Fitting a minibinder to a Chryseobacterium lipocalin

A binding site made largely of beta strands poses an awkward chemical problem. On this target, a lipocalin family protein from Chryseobacterium, aromatic rings and other greasy side chains lie among acids, bases and small polar groups. A binder has to cover the nonpolar parts without stranding a charge or a hydrogen-bonding group away from water.

The target sequence is: MIVGKWQPVSSTAEGVEANGKRTVNHSTLSRNDVMQFNADGSIIDSGQIYFSYSIDPDDKTLSLFGNTNDERKFEIVQLDKTTMKIVSRDNDQYHGEPFRITWTIVFKRK

The starting design, a minibinder of 70 residues, is: MKFTIEELKEALKDEELLKQLGLNKDTFDEVVRGPDEPIEPQFMVFFKDGSREIIPFPRSIIDEFIEKNK

The two are predicted to dock like this:
């Protein structure tokens, strides 16, 4: 299902702090932004950051791999013939106070 | 991205890099890298006055600075 060309149509980053404060940013997207997933597990992306991917056998996790062997994991929230929605979550702290950053990307099949 | 968050934090001690990114050492406190790619990396930035922003940093500016100073 994931094999093919996908164009990002929204990208949203949200930070939520322990006190409930929310910080949100919506990325500026270009119509030339594309991510192509090949059947052999390779990626061609317009940013040239990721070169391969894998999907967890449970079908809920997409892993992207770059040059430095860094793995970036996303939850697959929606994947059908036309739409892919993925979410990445990071937990961190600032002066000992926890916060979470969530990045949500929606793609449409080209 | 060709740098770690630790490398970015070290690089942002440089006042000229901060200015190139539209930041000021007197107000900037800390950065935490959010998820990134294929789209511009977005970073949660904390300021000393208690304000926060999520800011896309130009990848090329940071990569270039880190490469020249390794």
């Amino acid at each position: 299902m994931i094999v093919g060309k996908w164009q990002p149509v929204s990208s949203t980053a949200e930070g939520v702090e322990a006190n409930g404060k929310r910080t949100v940013n919506h990325s500026t997207l270009s119509r030339n932004d594309v991510m192509q997933f090949n059947a052999d597990g390779s990626i061609i992306d317009s940013g040239q950051i990721y070169f391969s991917y894998s999907i967890d056998p449970d079908d809920k996790t997409l892993s992207l791999f770059g040059n430095t062997n860094d793995e970036r994991k996303f939850e697959i929230v929606q994947l059908d013939k036309t739409t892919m929605k993925i979410v990445s979550r990071d937990n961190d702290q600032y002066h000992g106070e926890p916060f979470r950053i969530t990045w949500t990307i929606v793609f449409k099949r080209k | 991205m060709k740098f770690t968050i630790e490398e970015l934090k070290e690089a942002l001690k440089d006042e000229e890099l901060l200015k190139q990114l539209g930041l000021n050492k007197d107000t900037f406190d800390e950065v935490v890298r959010g998820p990134d790619e294929p789209i511009e990396p977005q970073f949660m930035v904390f300021f000393k006055d208690g304000s926060r922003e999520i800011i896309p940093f130009p990848r090329s500016i940071i990569d270039e600075f880190i490469e020249k100073n390794k």

Every structure and every effect on binding here comes from a prediction model, so treat them as plausible guesses that have not been measured.

At the start, the binder's first strand lays D29, E30 and V32 near the target's Y94 and F99, and P35 against its I101 and W103. A loop follows, then a second strand carrying Q42, M44 and F46. On the third strand, R52 pairs with the target's E17, and I54 rests on its A13, E14, T23 and N25. A script picks the substitutions, and each variant is compared with the parent, the best design so far. Substituted positions always belong to the binder.

The first variant changes M to T at position 1, D to F at position 36 and P to A at position 38, and the set is predicted to be tolerated. All three sit in loops. D36 only grazes the target, whereas F36 lies against its M35, F74, I105 and F107. A38 gives up the target's M35 for a backbone hydrogen bond with its G47. The binder also shifts, losing hydrogen bonds to the target's N25 and K21, so gains and losses may cancel. The parent stays.

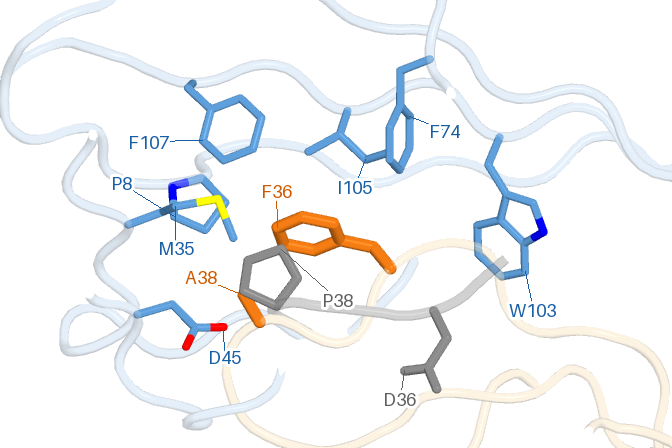
D to F at position 36 and P to A at position 38, with old side chains gray, new ones orange, and target residues including M35, F74, I105 and F107 blue. Only one of the repeated predictions is pictured each time, with dashes for its possible hydrogen bonds; the text goes by what most predictions agree on, which may be fewer bonds.

Changing G to D at position 34 and E to N at position 53 is computed to be unfavorable. In the parent, G34 on the first strand brushes the target's R72 and I101, and E53 on the third brushes its T23. The variant cannot be placed reliably on the target. Aspartate and asparagine are both poor strand formers, which could matter, but neither substitution is tested alone.

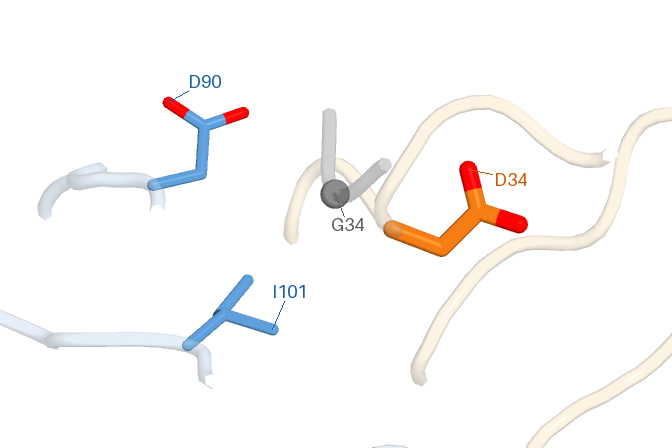
G to D at position 34, with the target's D90 and I101.

A lone substitution of E to T at position 53 ranks lower, again without a trustworthy binding arrangement. Threonine usually suits a strand, and the original glutamate hardly meets the target's T23, so the contacts do not explain this result.

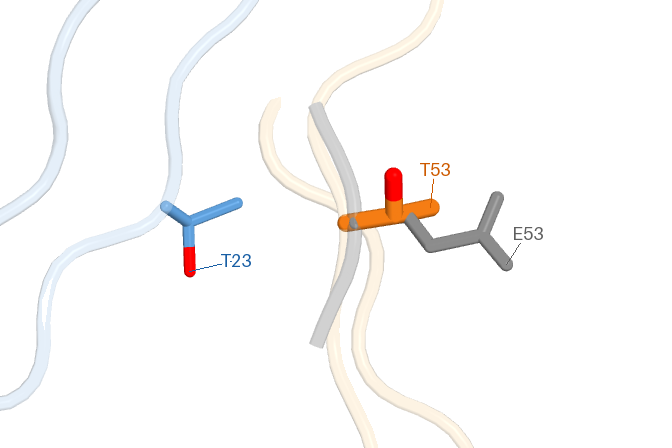
E to T at position 53, beside the target's T23.

With P to E at position 38, the ranking is essentially unchanged. The loop proline rests on the target's M35, while the glutamate lies against its G47 and hydrogen-bonds to its S46. The new acid also approaches the target's D33, and repulsion there may offset the added bond. The starting design remains the parent.

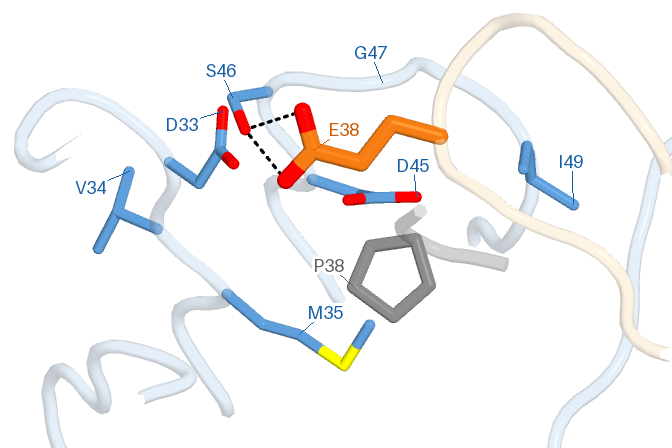
P to E at position 38, among the target's D33, M35, S46 and G47.

Next door, E to Y at position 37 is computed to be neutral. The glutamate leans on the target's I49. The tyrosine reaches the target's P8, M35, D45 and W103, with hydrogen bonds to D45 and the backbone of V34. Elsewhere, however, the binder's Q42 loses its bond to the target's N25. A better-connected loop does not necessarily improve the whole interface, and the substitution is not kept.

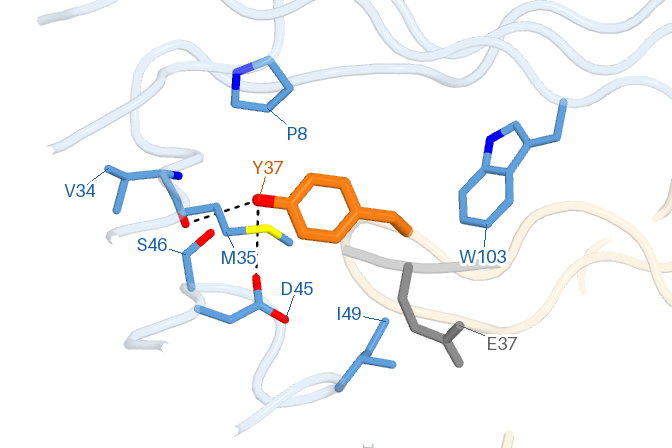
E to Y at position 37, with the target's P8, V34, M35, D45 and W103.

Combining P to E at position 38, I to D at position 39 and I to F at position 54 outperforms the parent by a wide margin in silico. In the loop, E38 rests on the target's G47, and D39 finds no lasting partner where isoleucine met the target's P8 and L29. On the third strand, F54 keeps the target's A13, E14, T23 and N25 and adds V24. The binder's R33 also gains a salt bridge to the target's D70.

A broad ring plausibly covers that stretch of target strands better than isoleucine does. Still, although the change at 38 is neutral alone, the effects at 39 and 54 cannot be separated. All three substitutions pass into the new parent.

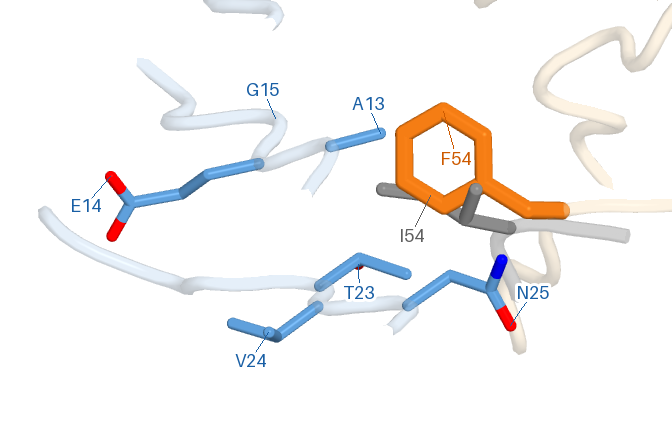
I to F at position 54, against the target's A13, E14, G15, T23, V24 and N25.

A variant with V to R at position 32, G to N at position 34 and F to Y at position 46 is predicted to be severely damaged, and no dependable complex emerges. In the parent, V32 and F46 both press on the target's F99, while the backbone of G34 hydrogen-bonds to its R72. Larger, more polar side chains may crowd these strand positions, though the blame cannot be pinned on any one.

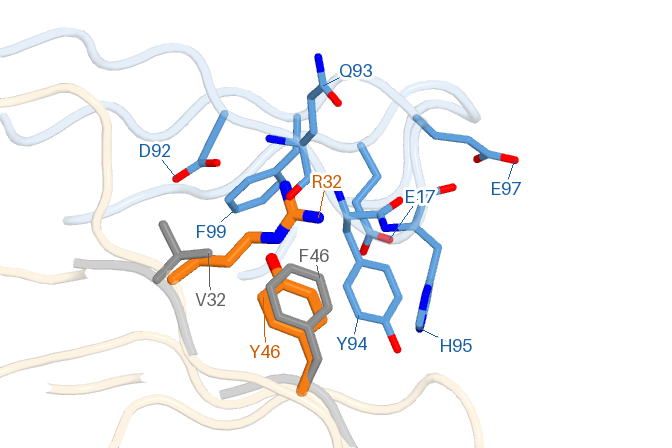
V to R at position 32 and F to Y at position 46, overlaid on the parent's pose near the target's D92, Y94 and F99.

Substituting D to E at position 36 gives what is expected to be a weaker binder. In the current parent, this loop aspartate nestles against the target's I49, Y50 and W103, hydrogen-bonds to Y50 and forms a salt bridge with R72. Glutamate keeps only the salt bridge and comes close to the target's acidic D70. The charge is the same, so the extra methylene probably spoils the fit.

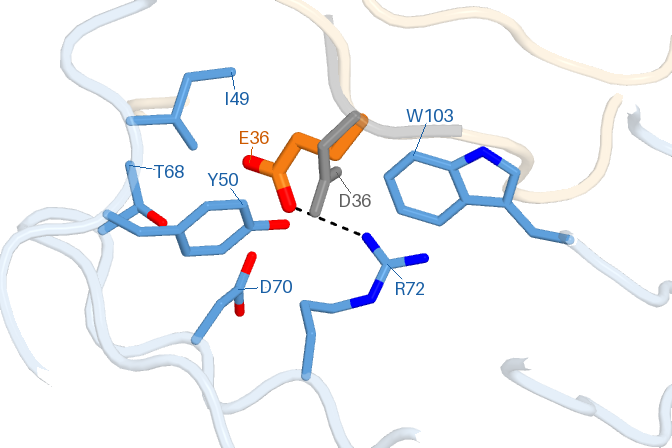
D to E at position 36, with the target's I49, Y50, D70, R72 and W103.

On the first strand, E to Y at position 30 is predicted to be advantageous. Glutamate simply lies against the target's Y94. Tyrosine keeps that contact, extends to the target's F99 and hydrogen-bonds to its D92. It seems to suit both sides of this patch, offering a ring to the aromatics and a hydroxyl to the acid. This variant becomes the parent.

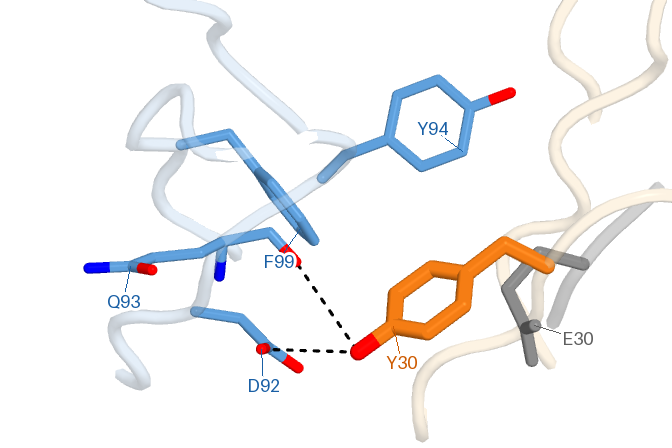
E to Y at position 30, beside the target's D92, Q93, Y94 and F99.

Pairing Y to W at position 30 with P to L at position 35 underperforms in silico. Tryptophan stays on the target's Y94 and bonds to the backbone of its Q93, but loses D92 and F99. Further along the strand, leucine meets the target's A13 and W103 just as proline does. The contacts point toward position 30, although losing proline's rigidity could also contribute.

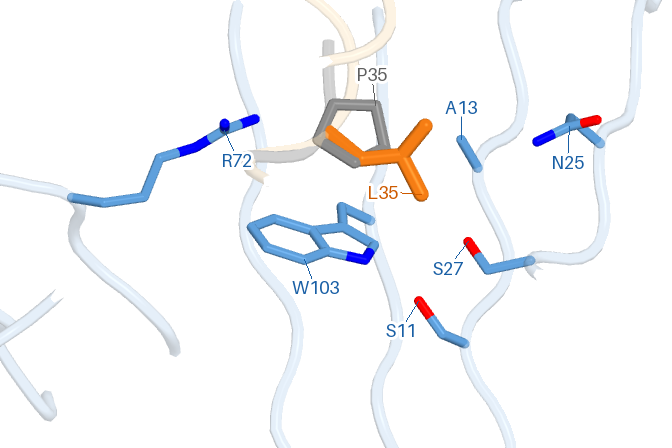
P to L at position 35, with target residues including A13 and W103.

Together, E to Q at position 37 and F to E at position 54 rank far lower, leaving the binder's placement uncertain. The parent's E37 hydrogen-bonds to the target's S27, and its F54 spreads across target residues including A13, T23 and I101. Replacing that ring with an acid, close to the target's own E14, looks like the costlier change, but this variant does not isolate it.

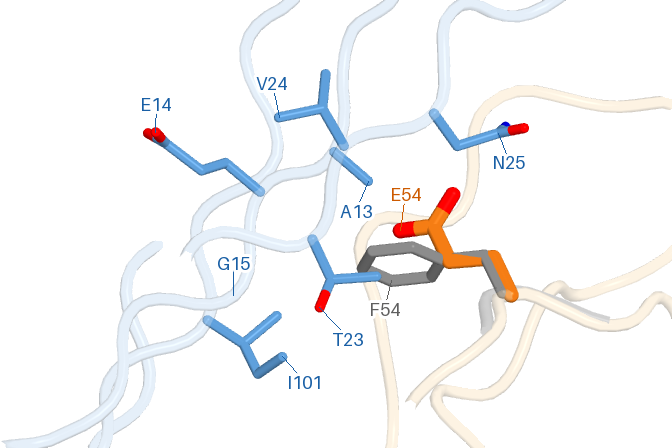
F to E at position 54, superimposed on the parent's pose by the target's A13, E14, T23 and I101.

By itself, R to L at position 33 is computed to be strongly unfavorable. This first-strand arginine lies against the target's R72 despite their like charges, and forms a salt bridge with its D70. Leucine would remove the repulsion, but it cannot make the bridge. The variant yields no credible complex to inspect, so the value of that charge pair is an inference from the parent.

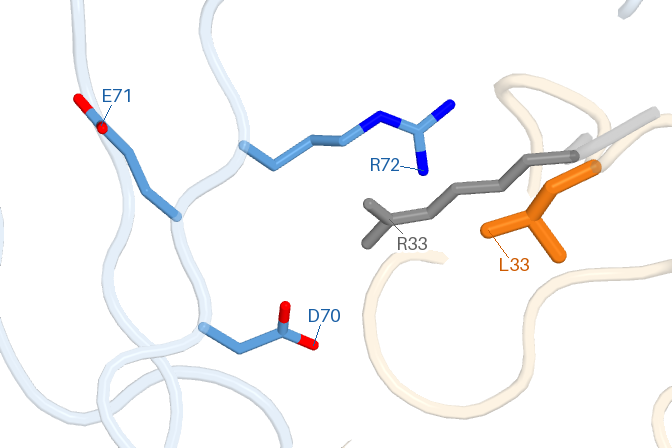
R to L at position 33, laid onto the parent's pose next to the target's D70, E71 and R72.

The combination of E to N at position 38, Q to I at position 42 and M to A at position 44 is predicted to be damaging. N38 only skims the target's G47. On the second strand, I42 cannot make glutamine's hydrogen bond to the target's N25, and A44 touches the target's F99 where methionine spans its G15, T23 and I101. Each position gives something up, and any of them could account for the decline.

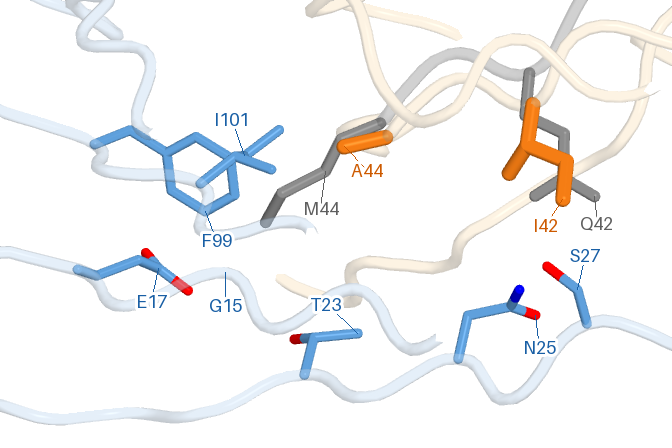
M to A at position 44 and Q to I at position 42, with the target's G15, T23, N25, F99 and I101.

Making Y to E at position 30, D to E at position 36 and E to K at position 53 is expected to produce a much weaker binder, with no reliable docking geometry. The first substitution removes the tyrosine that engages the target's D92 and F99, and the second has already ranked lower alone. Those penalties may add up, while the part played by lysine at the edge of the interface is unknown.

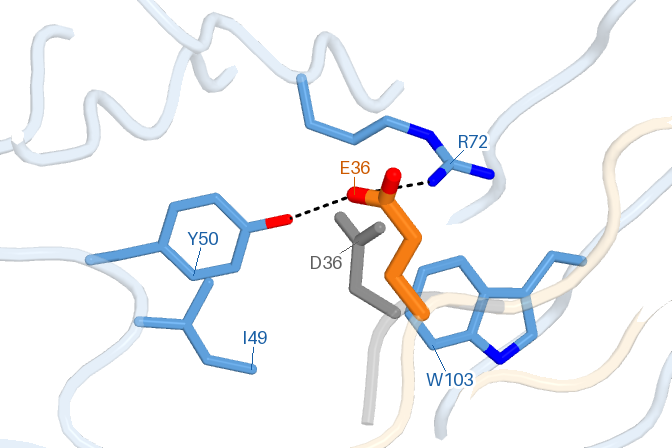
D to E at position 36, near the target's I49, Y50, R72 and W103.

With V to A at position 32 and E to D at position 37, the design ranks higher. Both side chains shrink. A32 keeps the target's F99 but lets go of its I101, and D37 loses the hydrogen bond to the target's S27, only glancing off its I49. The gains appear elsewhere: the binder's Q42 now bonds to S27, its K9 forms a salt bridge with the target's D92, and its Y30 settles against that same aspartate. Smaller residues may let their neighbors seat better, though neither earns the credit alone. Both are carried forward.

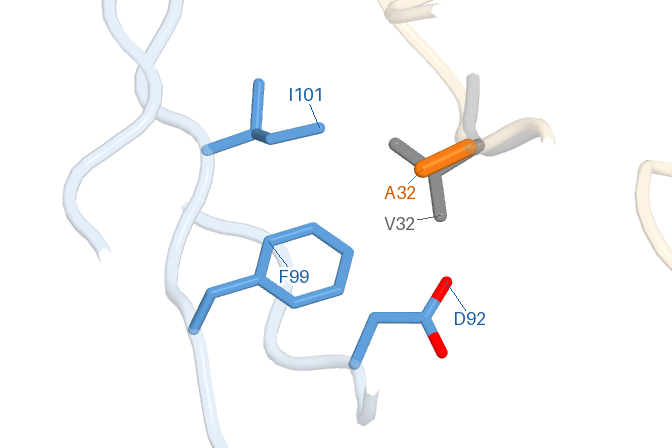
V to A at position 32, with the target's D92, F99 and I101.

In the loop, E to A at position 40 is predicted to be tolerated, with no real gain. Neither side chain holds a consistent contact with the target, which fits the lack of effect. The parent keeps its glutamate.

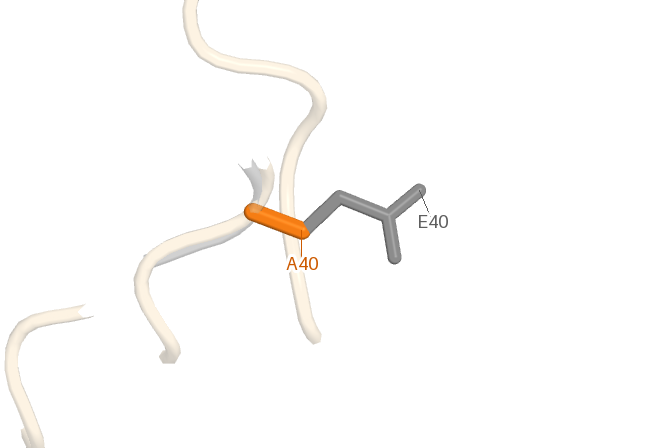
E to A at position 40, with no target residue near enough to draw.

The best design overall therefore carries Y30, A32, D37, E38, D39 and F54. It ranks far higher than the start, and its interface is predicted with confidence.

Its sequence is: MKFTIEELKEALKDEELLKQLGLNKDTFDYVARGPDDEDEPQFMVFFKDGSREFIPFPRSIIDEFIEKNK

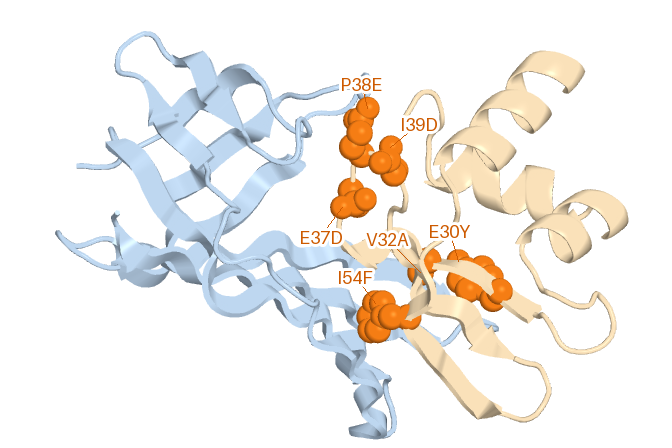
The whole final complex, with the target pale blue, the binder pale orange and the side chains that differ from the start as orange spheres.

For this target, the predictions favor aromatic cover in two places. One is the target's Y94 and F99, met by the binder's F46 and by a tyrosine at 30 that also bonds to the target's D92, with a small nonpolar residue alongside at 32. The other is the surface around the target's A13, T23 and I101, covered by phenylalanine at 54 and methionine at 44.

Around these, the favored polar residues are quite specific: a short acid at 36 for the target's Y50 and R72, and arginine at 33, even though its bridge to the target's D70 is not among the final contacts. The best design also retains G34 and P35, along with D29 for the target's Y94 and H95, Q42 for its N25 and S27, and R52 for its E17. Loop positions 37 to 40 appear more forgiving, and extra contacts there need not bring any benefit.

The predictions argue most directly against glutamate at 30 or 36, leucine at 33 and threonine at 53. Less certainly, because those substitutions come in groups, they also disfavor a charge at 32 or 54, a side chain at 34, tryptophan at 30, and stripping the hydrogen-bonding group from 42 or the bulk from 44.